# Substitutions in a minibinder against a bacterial GRAM domain-containing protein

Target, a bacterial GRAM domain-containing protein (possibly a single domain of it): MKIGDWWLAKQDALINETVEWSFFANRSQSANRAVGGKLFVTNKRLLFSPHYFDYILNGKIWQTELRNVRQIGVLKKGGDVFGGGLRDRLRIDLRDGQTELFVVNNLTKIVERLRSTIIEKE

Starting design, a 68-residue minibinder: SAREAFYNRQAELGELAYNAPPEEKQRYIDQAYEALAAYLKEAPEDQMEFLRHHARKLEQFAKLVLSQ

Structure prediction before any mutation:
Amino acid sequence: MKIGDWWLAKQDALINETVEWSFFANRSQSANRAVGGKLFVTNKRLLFSPHYFDYILNGKIWQTELRNVRQIGVLKKGGDVFGGGLRDRLRIDLRDGQTELFVVNNLTKIVERLRSTIIEKE
Amino acid sequence: SAREAFYNRQAELGELAYNAPPEEKQRYIDQAYEALAAYLKEAPEDQMEFLRHHARKLEQFAKLVLSQ
Repeated sequence: MKIGDWWLAKQDALINETVEWSFFANRSQSANRAVGGKLFVTNKRLLFSPHYFDYILNGKIWQTELRNVRQIGVLKKGGDVFGGGLRDRLRIDLRDGQTELFVVNNLTKIVERLRSTIIEKE
Repeated sequence: SAREAFYNRQAELGELAYNAPPEEKQRYIDQAYEALAAYLKEAPEDQMEFLRHHARKLEQFAKLVLSQ
């Protein structure tokens, strides 16, 4: 079984993995590259699958196990080194010190749900 | 299914356009727009948010690919 079988780059599902929910997201892949796609929340991991056209243009699949997520928060617009960002971003901090930024719709609700799903269920 | 067929064709046309010589890229892009227009006539309502997102990505993709 594959995850991301719509317009998205596909990745194999893990054993006993189910997608619990997902949402459209634009991932900041580098200072000059945002990649559109969906962030999937499964029982095992967060999985970002780029839209296939972004994937053709070197957009990357990104993932992390749920246990590696340290914090879910917000980076306010104008508060980062990437030229200040035009929108508030979903911020995902990993236990290894890495930070991921996503532009999403319904940011407040998504942050709330991610916290309840991942942080409160550790 | 019709969704899978549409998706596979969009992916195929995207790769063809990306890899084609410059003088052929427009033809594959045009085919991708034609396939999208045809699918939109019959697509279920629950696919419309994703199809709008796809349309925006196709336009961005086309601009980048055709600028080569």

The site is rich in aromatic side chains. The target presents Trp6, Trp7 and His51 on loops, Phe24 on a strand, and a helical patch of Tyr52, Phe53, Asp54, Ile56 and Leu57. The binder meets this surface with helices 1 and 3. All structures and binding changes here come from computation, and none is an experimental observation. Each mutant is made from, and compared with, the working design, meaning the best design so far.

## Mutant 1

Three binder substitutions come together: phenylalanine 6 to leucine in helix 1, and glutamine 47 to isoleucine and histidine 54 to leucine in helix 3. Computed binding goes down sharply. In the working design, Phe6 and His54 rest against target Trp7, and Gln47 against Trp6. His54 also touches target Phe53 and hydrogen-bonds to His51, a bond that a leucine side chain cannot make. The mutant has no reliable placement on the target, and no single substitution can be blamed.

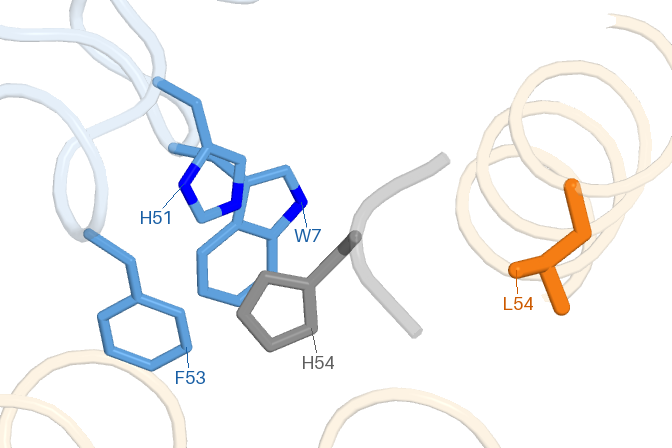
Histidine 54 to leucine, overlaid on the earlier pose, with the old side chain gray, the new one orange, and target Trp7, His51 and Phe53 blue. The close-ups each come from a single predicted structure, whose polar contacts are dashed; the text counts only contacts that most of the models share.

## Mutant 2

With glutamine 10 to histidine and glutamate 15 to proline in helix 1, plus leucine 51 to valine in helix 3, predicted affinity decreases greatly. Binder Gln10 and Leu51 only graze the target, whereas Glu15 hydrogen-bonds to target Tyr52 and lies against Ile56. Proline would remove that bond and tends to break helices. It is the likeliest culprit, though it is not tested alone and the new contacts are uncertain.

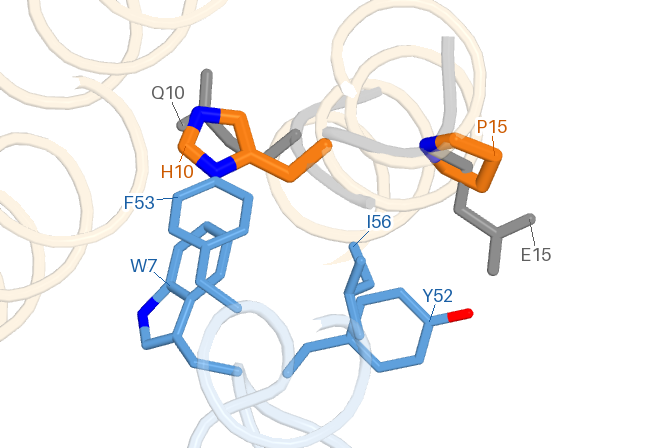
Glutamate 15 to proline and glutamine 10 to histidine, overlaid on the earlier pose near target Trp7, Tyr52, Phe53 and Ile56.

## Mutant 3

Changing glutamine 60 to glutamate in helix 3 leaves computed binding about level. Neither side chain keeps a lasting contact with the target, which probably explains why the added charge matters little. The substitution is not kept.

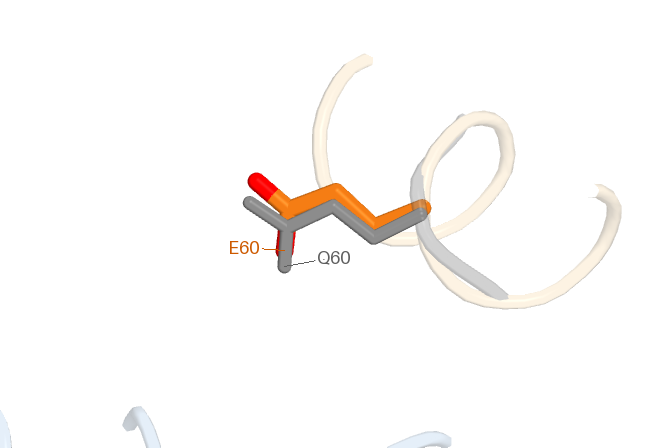
Glutamine 60 to glutamate, with no target residue near enough to draw.

## Mutant 4

Helix 3 takes histidine 54 to tyrosine, lysine 57 to serine and leucine 58 to phenylalanine, and predicted affinity decreases. Binder Tyr54 touches target His51 and Phe53, but lacks histidine's hydrogen bond to His51 and its contact with Trp7. Ser57 replaces a salt bridge to target Asp54 with a hydrogen bond, while Phe58 stays on target Phe53. The binder also shifts, parting its Arg3 from target Trp6 and its Glu15 from Tyr52. The two larger rings may be hard to accommodate, but their effects cannot be separated from serine's.

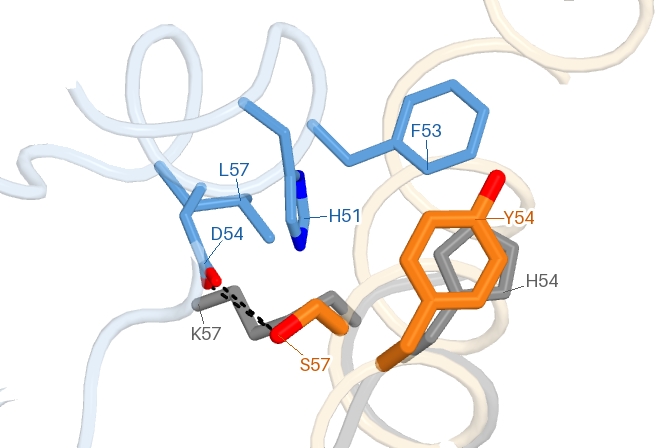
Lysine 57 to serine and histidine 54 to tyrosine near target His51, Phe53, Asp54 and Leu57, with the old binder overlaid on the new pose.

## Mutant 5

The sole substitution is glycine 14 to alanine in helix 1. Computed binding goes down steeply. Binder Gly14 just brushes target Phe53 and Ile56, and with alanine no dependable complex emerges. So large a penalty for one methyl group suggests that glycine leaves room needed for close packing.

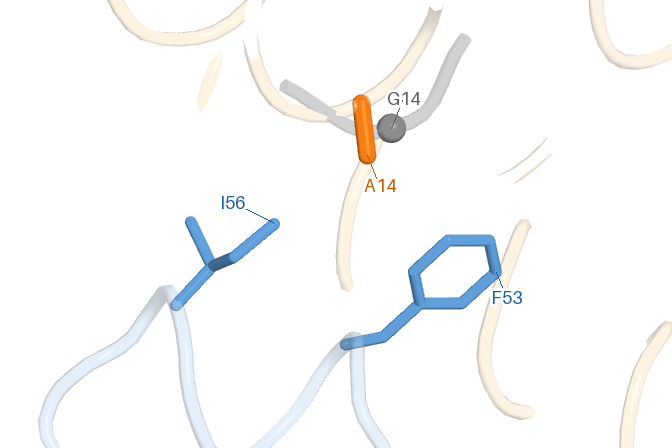
Glycine 14 to alanine beside target Phe53 and Ile56.

## Mutant 6

At the next position along, glutamate 15 to isoleucine decreases predicted affinity. Isoleucine keeps the contacts with target Tyr52 and Ile56 but gives up the hydrogen bond to Tyr52. A more hydrophobic side chain apparently does not make up for that polar interaction.

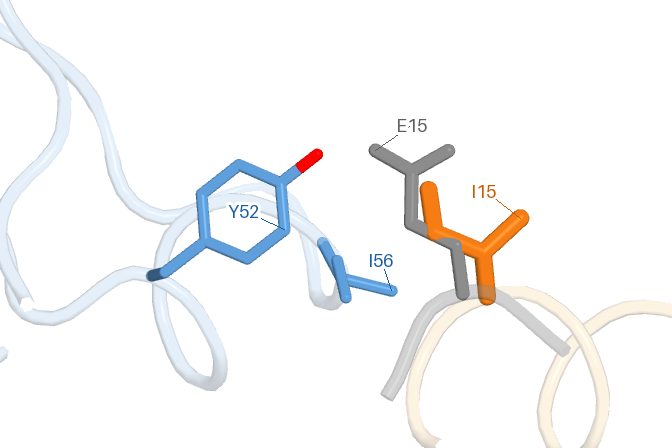
Glutamate 15 to isoleucine beside target Tyr52 and Ile56.

## Mutant 7

This mutant changes glutamate 49 to aspartate in helix 3, and computed binding goes down. Binder Glu49 leans on target Phe24. Aspartate has the same charge but is one methylene shorter, so it may reach the ring less well. The mutant's placement is too uncertain to confirm this.

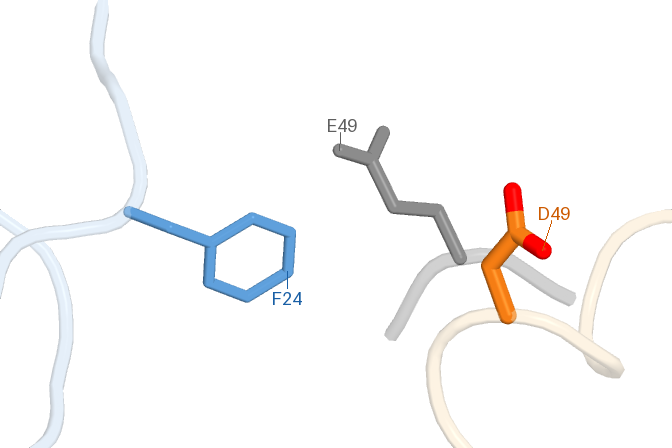
Glutamate 49 to aspartate next to target Phe24.

## Mutant 8

Here phenylalanine 6 to isoleucine accompanies histidine 54 to aspartate and lysine 57 to leucine. The decrease in predicted affinity is large, and no bound arrangement is well defined. The working design sets Phe6 and His54 against target Trp7 and pairs Lys57 with target Asp54. The mutant removes both rings and the positive charge, and adds an acid that could repel the target's aspartate. Any of these may contribute.

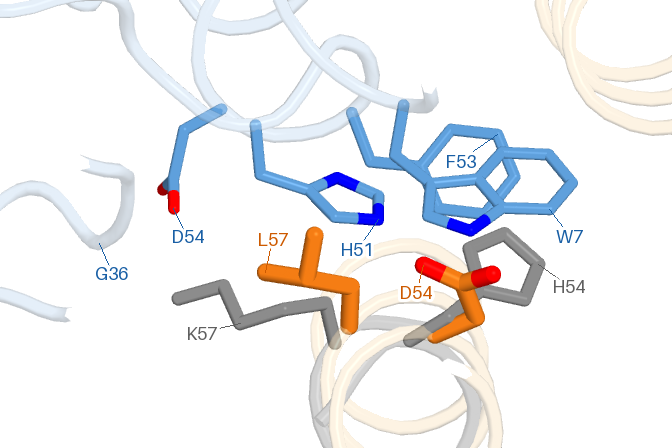
Lysine 57 to leucine and histidine 54 to aspartate, overlaid on the earlier pose near target Trp7, His51, Phe53 and Asp54.

## Mutant 9

On changing tyrosine 7 to leucine in helix 1, computed binding goes far down. Binder Tyr7 nestles among target Trp6, Trp7 and Lys10 and hydrogen-bonds to the backbone of Trp6 and Leu8. Leucine has neither the ring nor the hydroxyl, and the mutant finds no convincing fit. Hydrophobicity alone seems insufficient here.

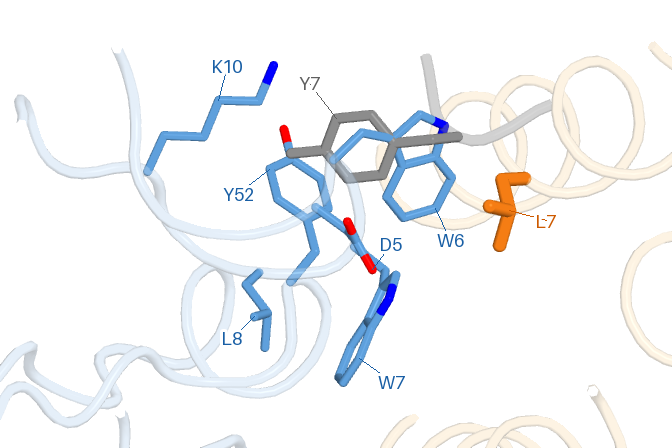
Tyrosine 7 to leucine among target Trp6, Trp7, Leu8 and Lys10.

## Mutant 10

Helix 1 receives arginine 3 to lysine, tyrosine 7 to asparagine and glutamine 10 to leucine. Predicted affinity decreases sharply, and the new contacts cannot be assigned. Beforehand, binder Arg3 lies on target Trp6 and Gln10 skims Phe53. Asparagine can form hydrogen bonds but is probably too short to stand in for Tyr7. That reading agrees with mutant 9, although the other substitutions may add to the loss.

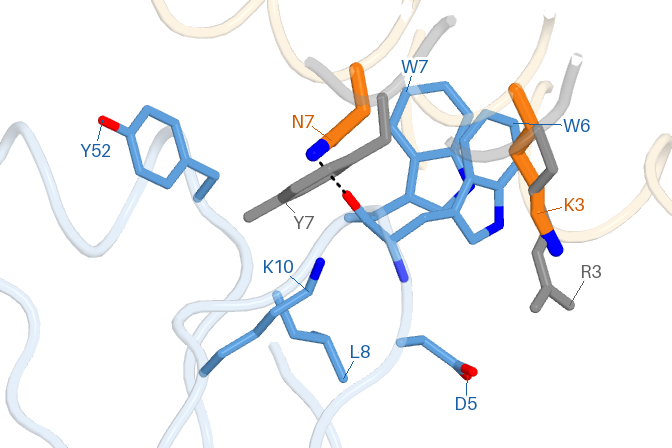
Tyrosine 7 to asparagine and arginine 3 to lysine near target Trp6, Trp7, Leu8 and Lys10.

## Mutant 11

With leucine 58 to glutamine in helix 3, predicted affinity is essentially unchanged. Glutamine still rests on target Phe53, so this position seems to tolerate a flexible polar side chain of similar size. Elsewhere, binder Phe6 and Leu51 gain contact with target Trp6, and Phe50 with Asp5. These bring no net benefit, and Leu58 stays.

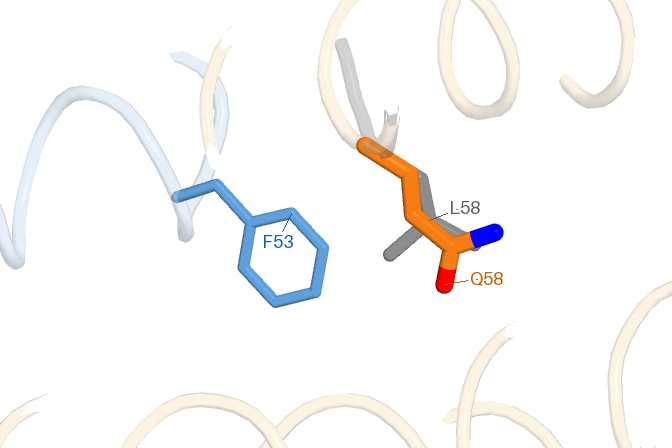
Leucine 58 to glutamine against target Phe53.

## Mutant 12

The substitutions are phenylalanine 6 to leucine, leucine 51 to isoleucine and leucine 58 to proline. Computed binding goes down by a wide margin, leaving no trustworthy pose. In the working design, Phe6 meets target Trp7, Leu51 just reaches it, and Leu58 meets Phe53. Proline probably distorts helix 3, though losing the Phe6 ring may matter too.

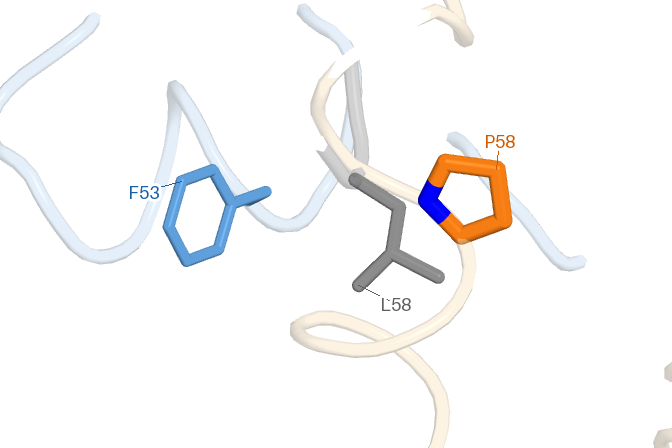
Leucine 58 to proline near target Phe53.

## Mutant 13

Combining glutamate 15 to tryptophan, histidine 54 to tyrosine and lysine 57 to glutamine greatly decreases predicted affinity. The original residues make polar links to target Tyr52, His51 and Asp54, respectively. Disturbing all of these while adding bulk is a plausible cause, but the mutant cannot be positioned well enough to tell.

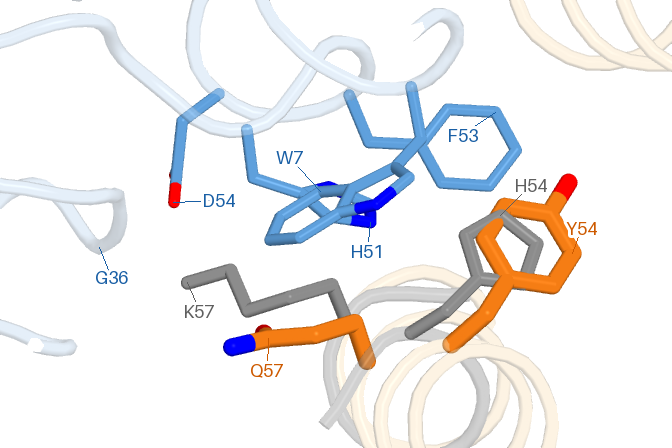
Lysine 57 to glutamine and histidine 54 to tyrosine, overlaid on the earlier pose near target Trp7, His51, Phe53 and Asp54.

## Mutant 14

This time lysine 57 to asparagine stands alone, and computed binding goes down. Asparagine stays against target His51, but the salt bridge to Asp54 disappears with no hydrogen bond in its place. Leaving that carboxylate without a partner may account for the loss.

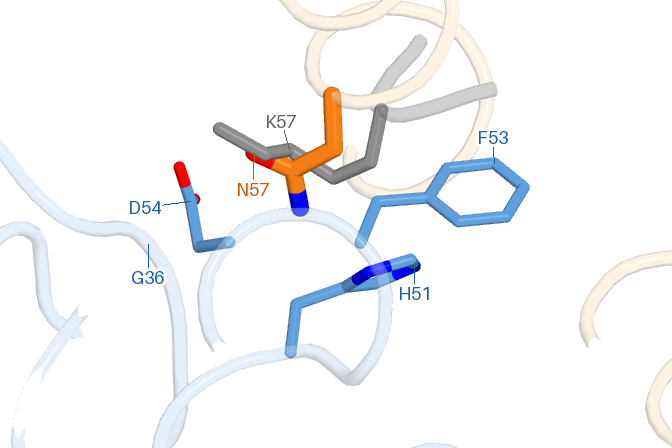
Lysine 57 to asparagine near target Gly36, His51, Phe53 and Asp54.

## Mutant 15

Taken by itself, leucine 58 to phenylalanine decreases predicted affinity. Leucine sits against target Phe53, whereas the mutant's position on the target is unresolved. Since glutamine is tolerated here, the bulk and rigidity of the ring are the likely problem, and they may also have contributed in mutant 4.

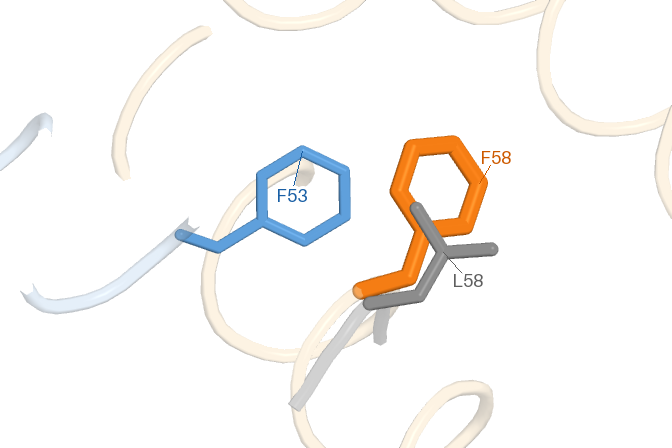
Leucine 58 to phenylalanine near target Phe53.

## Mutant 16

The working design, still the starting sequence, takes arginine 3 to glutamine in helix 1, with glutamate 49 to arginine and histidine 53 to isoleucine in helix 3. Computed binding goes up. Binder residue 3 still touches target Trp6, and residues 49 and 53 still touch Phe24, so the contacts do not explain the gain. Isoleucine and the long stem of arginine may offer that ring a better nonpolar surface, but no substitution can be credited individually. All three enter the working design.

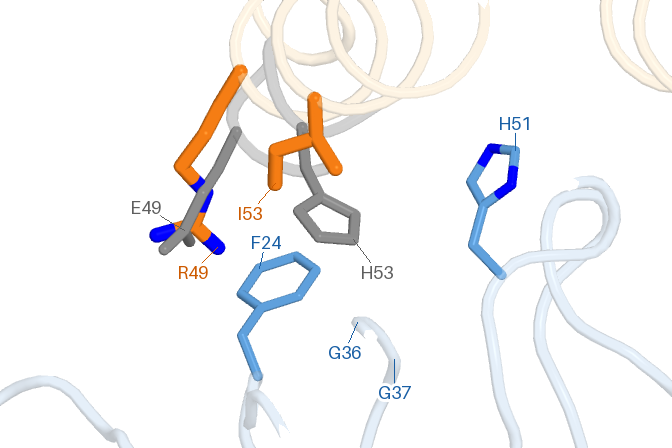
Histidine 53 to isoleucine and glutamate 49 to arginine near target Phe24, Gly36, Gly37 and His51.

## Mutant 17

On this new background, lysine 57 to serine increases predicted affinity greatly. Lysine lies along target His51 and Asp54 and forms a salt bridge with the latter, while serine hydrogen-bonds to Asp54. The binder shifts as well. Its Gln3 and Glu4 leave target Trp6 for Phe24, Glu4 gains a salt bridge to target Lys38, and Glu15 loses its hydrogen bond to Tyr52.

A short side chain that still engages Asp54, as asparagine does not in mutant 14, may let the binder settle into a better fit. The same serine is part of a predicted loss in mutant 4, so its value appears to depend on the surrounding residues. Ser57 is carried forward.

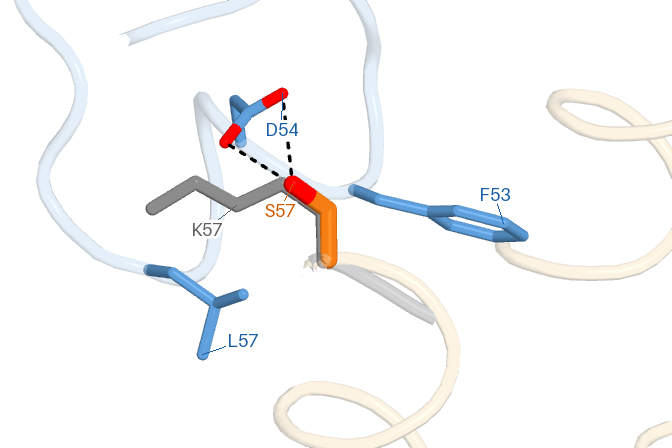
Lysine 57 to serine near target Phe53, Asp54 and Leu57, with the old binder overlaid on the new pose.

## Mutant 18

Helix 1 now takes glutamine 3 to phenylalanine, tyrosine 7 to tryptophan and glycine 14 to leucine. Computed binding goes down heavily. In the working design, Gln3 touches target Phe24, Tyr7 fits against Trp7, Phe24 and His51, and Gly14 lightly meets Tyr52 and Phe53. Every replacement is larger, so crowding is plausible, especially at position 14, where even alanine is costly in the starting design. No credible complex is available to check this, and the substitutions are dropped.

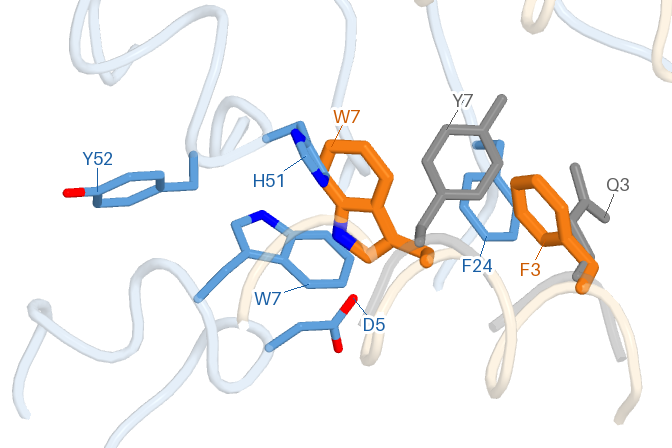
Tyrosine 7 to tryptophan and glutamine 3 to phenylalanine, overlaid on the earlier pose near target Trp7, Phe24, His51 and Tyr52.

## The final design

The best design overall is mutant 17: SAQEAFYNRQAELGELAYNAPPEEKQRYIDQAYEALAAYLKEAPEDQMRFLRIHARSLEQFAKLVLSQ

It differs from the start at Gln3, Arg49, Ile53 and Ser57. Its predicted affinity is far higher, and its interface is modelled with confidence.

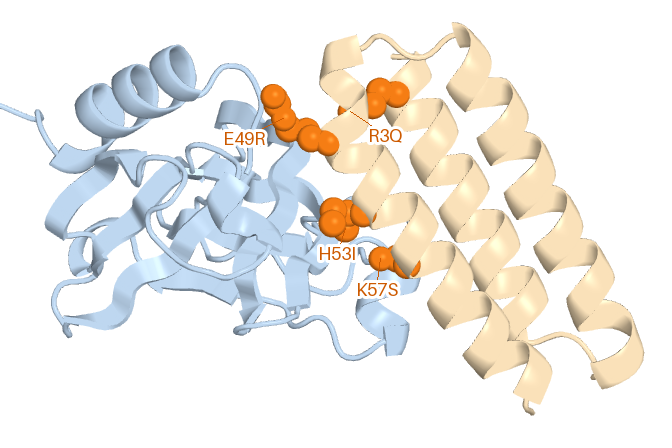
The whole final complex, with the target pale blue, the binder pale orange and the side chains that differ from the start as orange spheres.

## What this target wants from a binder

On helix 1, the predictions favor tyrosine at position 7, where it fits among target Trp7, Phe24 and His51 and makes a backbone hydrogen bond with His51. They also favor glycine at 14, apparently for the room it leaves. Polar residues support this face in the final model, with binder Glu4 paired to target Lys38 and Asn8 hydrogen-bonded to Trp6, though neither is varied. Glutamate is preferred to isoleucine at 15 in the starting pose, but its hydrogen bond to target Tyr52 is absent from the final one.

On helix 3, the largest predicted gain comes from a small hydrogen-bonding partner for target Asp54, serine at 57, in a binder that already has Gln3, Arg49 and Ile53. In the final pose, Arg49 hydrogen-bonds to target Asn26 and Asn105 despite lying near the like charge of Arg87, and Ile53 rests on Asn26 and Ala34. Target Phe53 is met by histidine at 54, replaced only in combinations, and by a medium-sized side chain at 58. Binder Phe50 covers the area around target Phe24, and Phe61 covers Tyr52, Phe53 and Ile56, although neither ring is tested.

The predictions argue against proline in either helix, any side chain at 14, a smaller nonaromatic residue at 7, aspartate at 49, a bulky ring at 58, and a residue at 57 that leaves target Asp54 without a polar partner.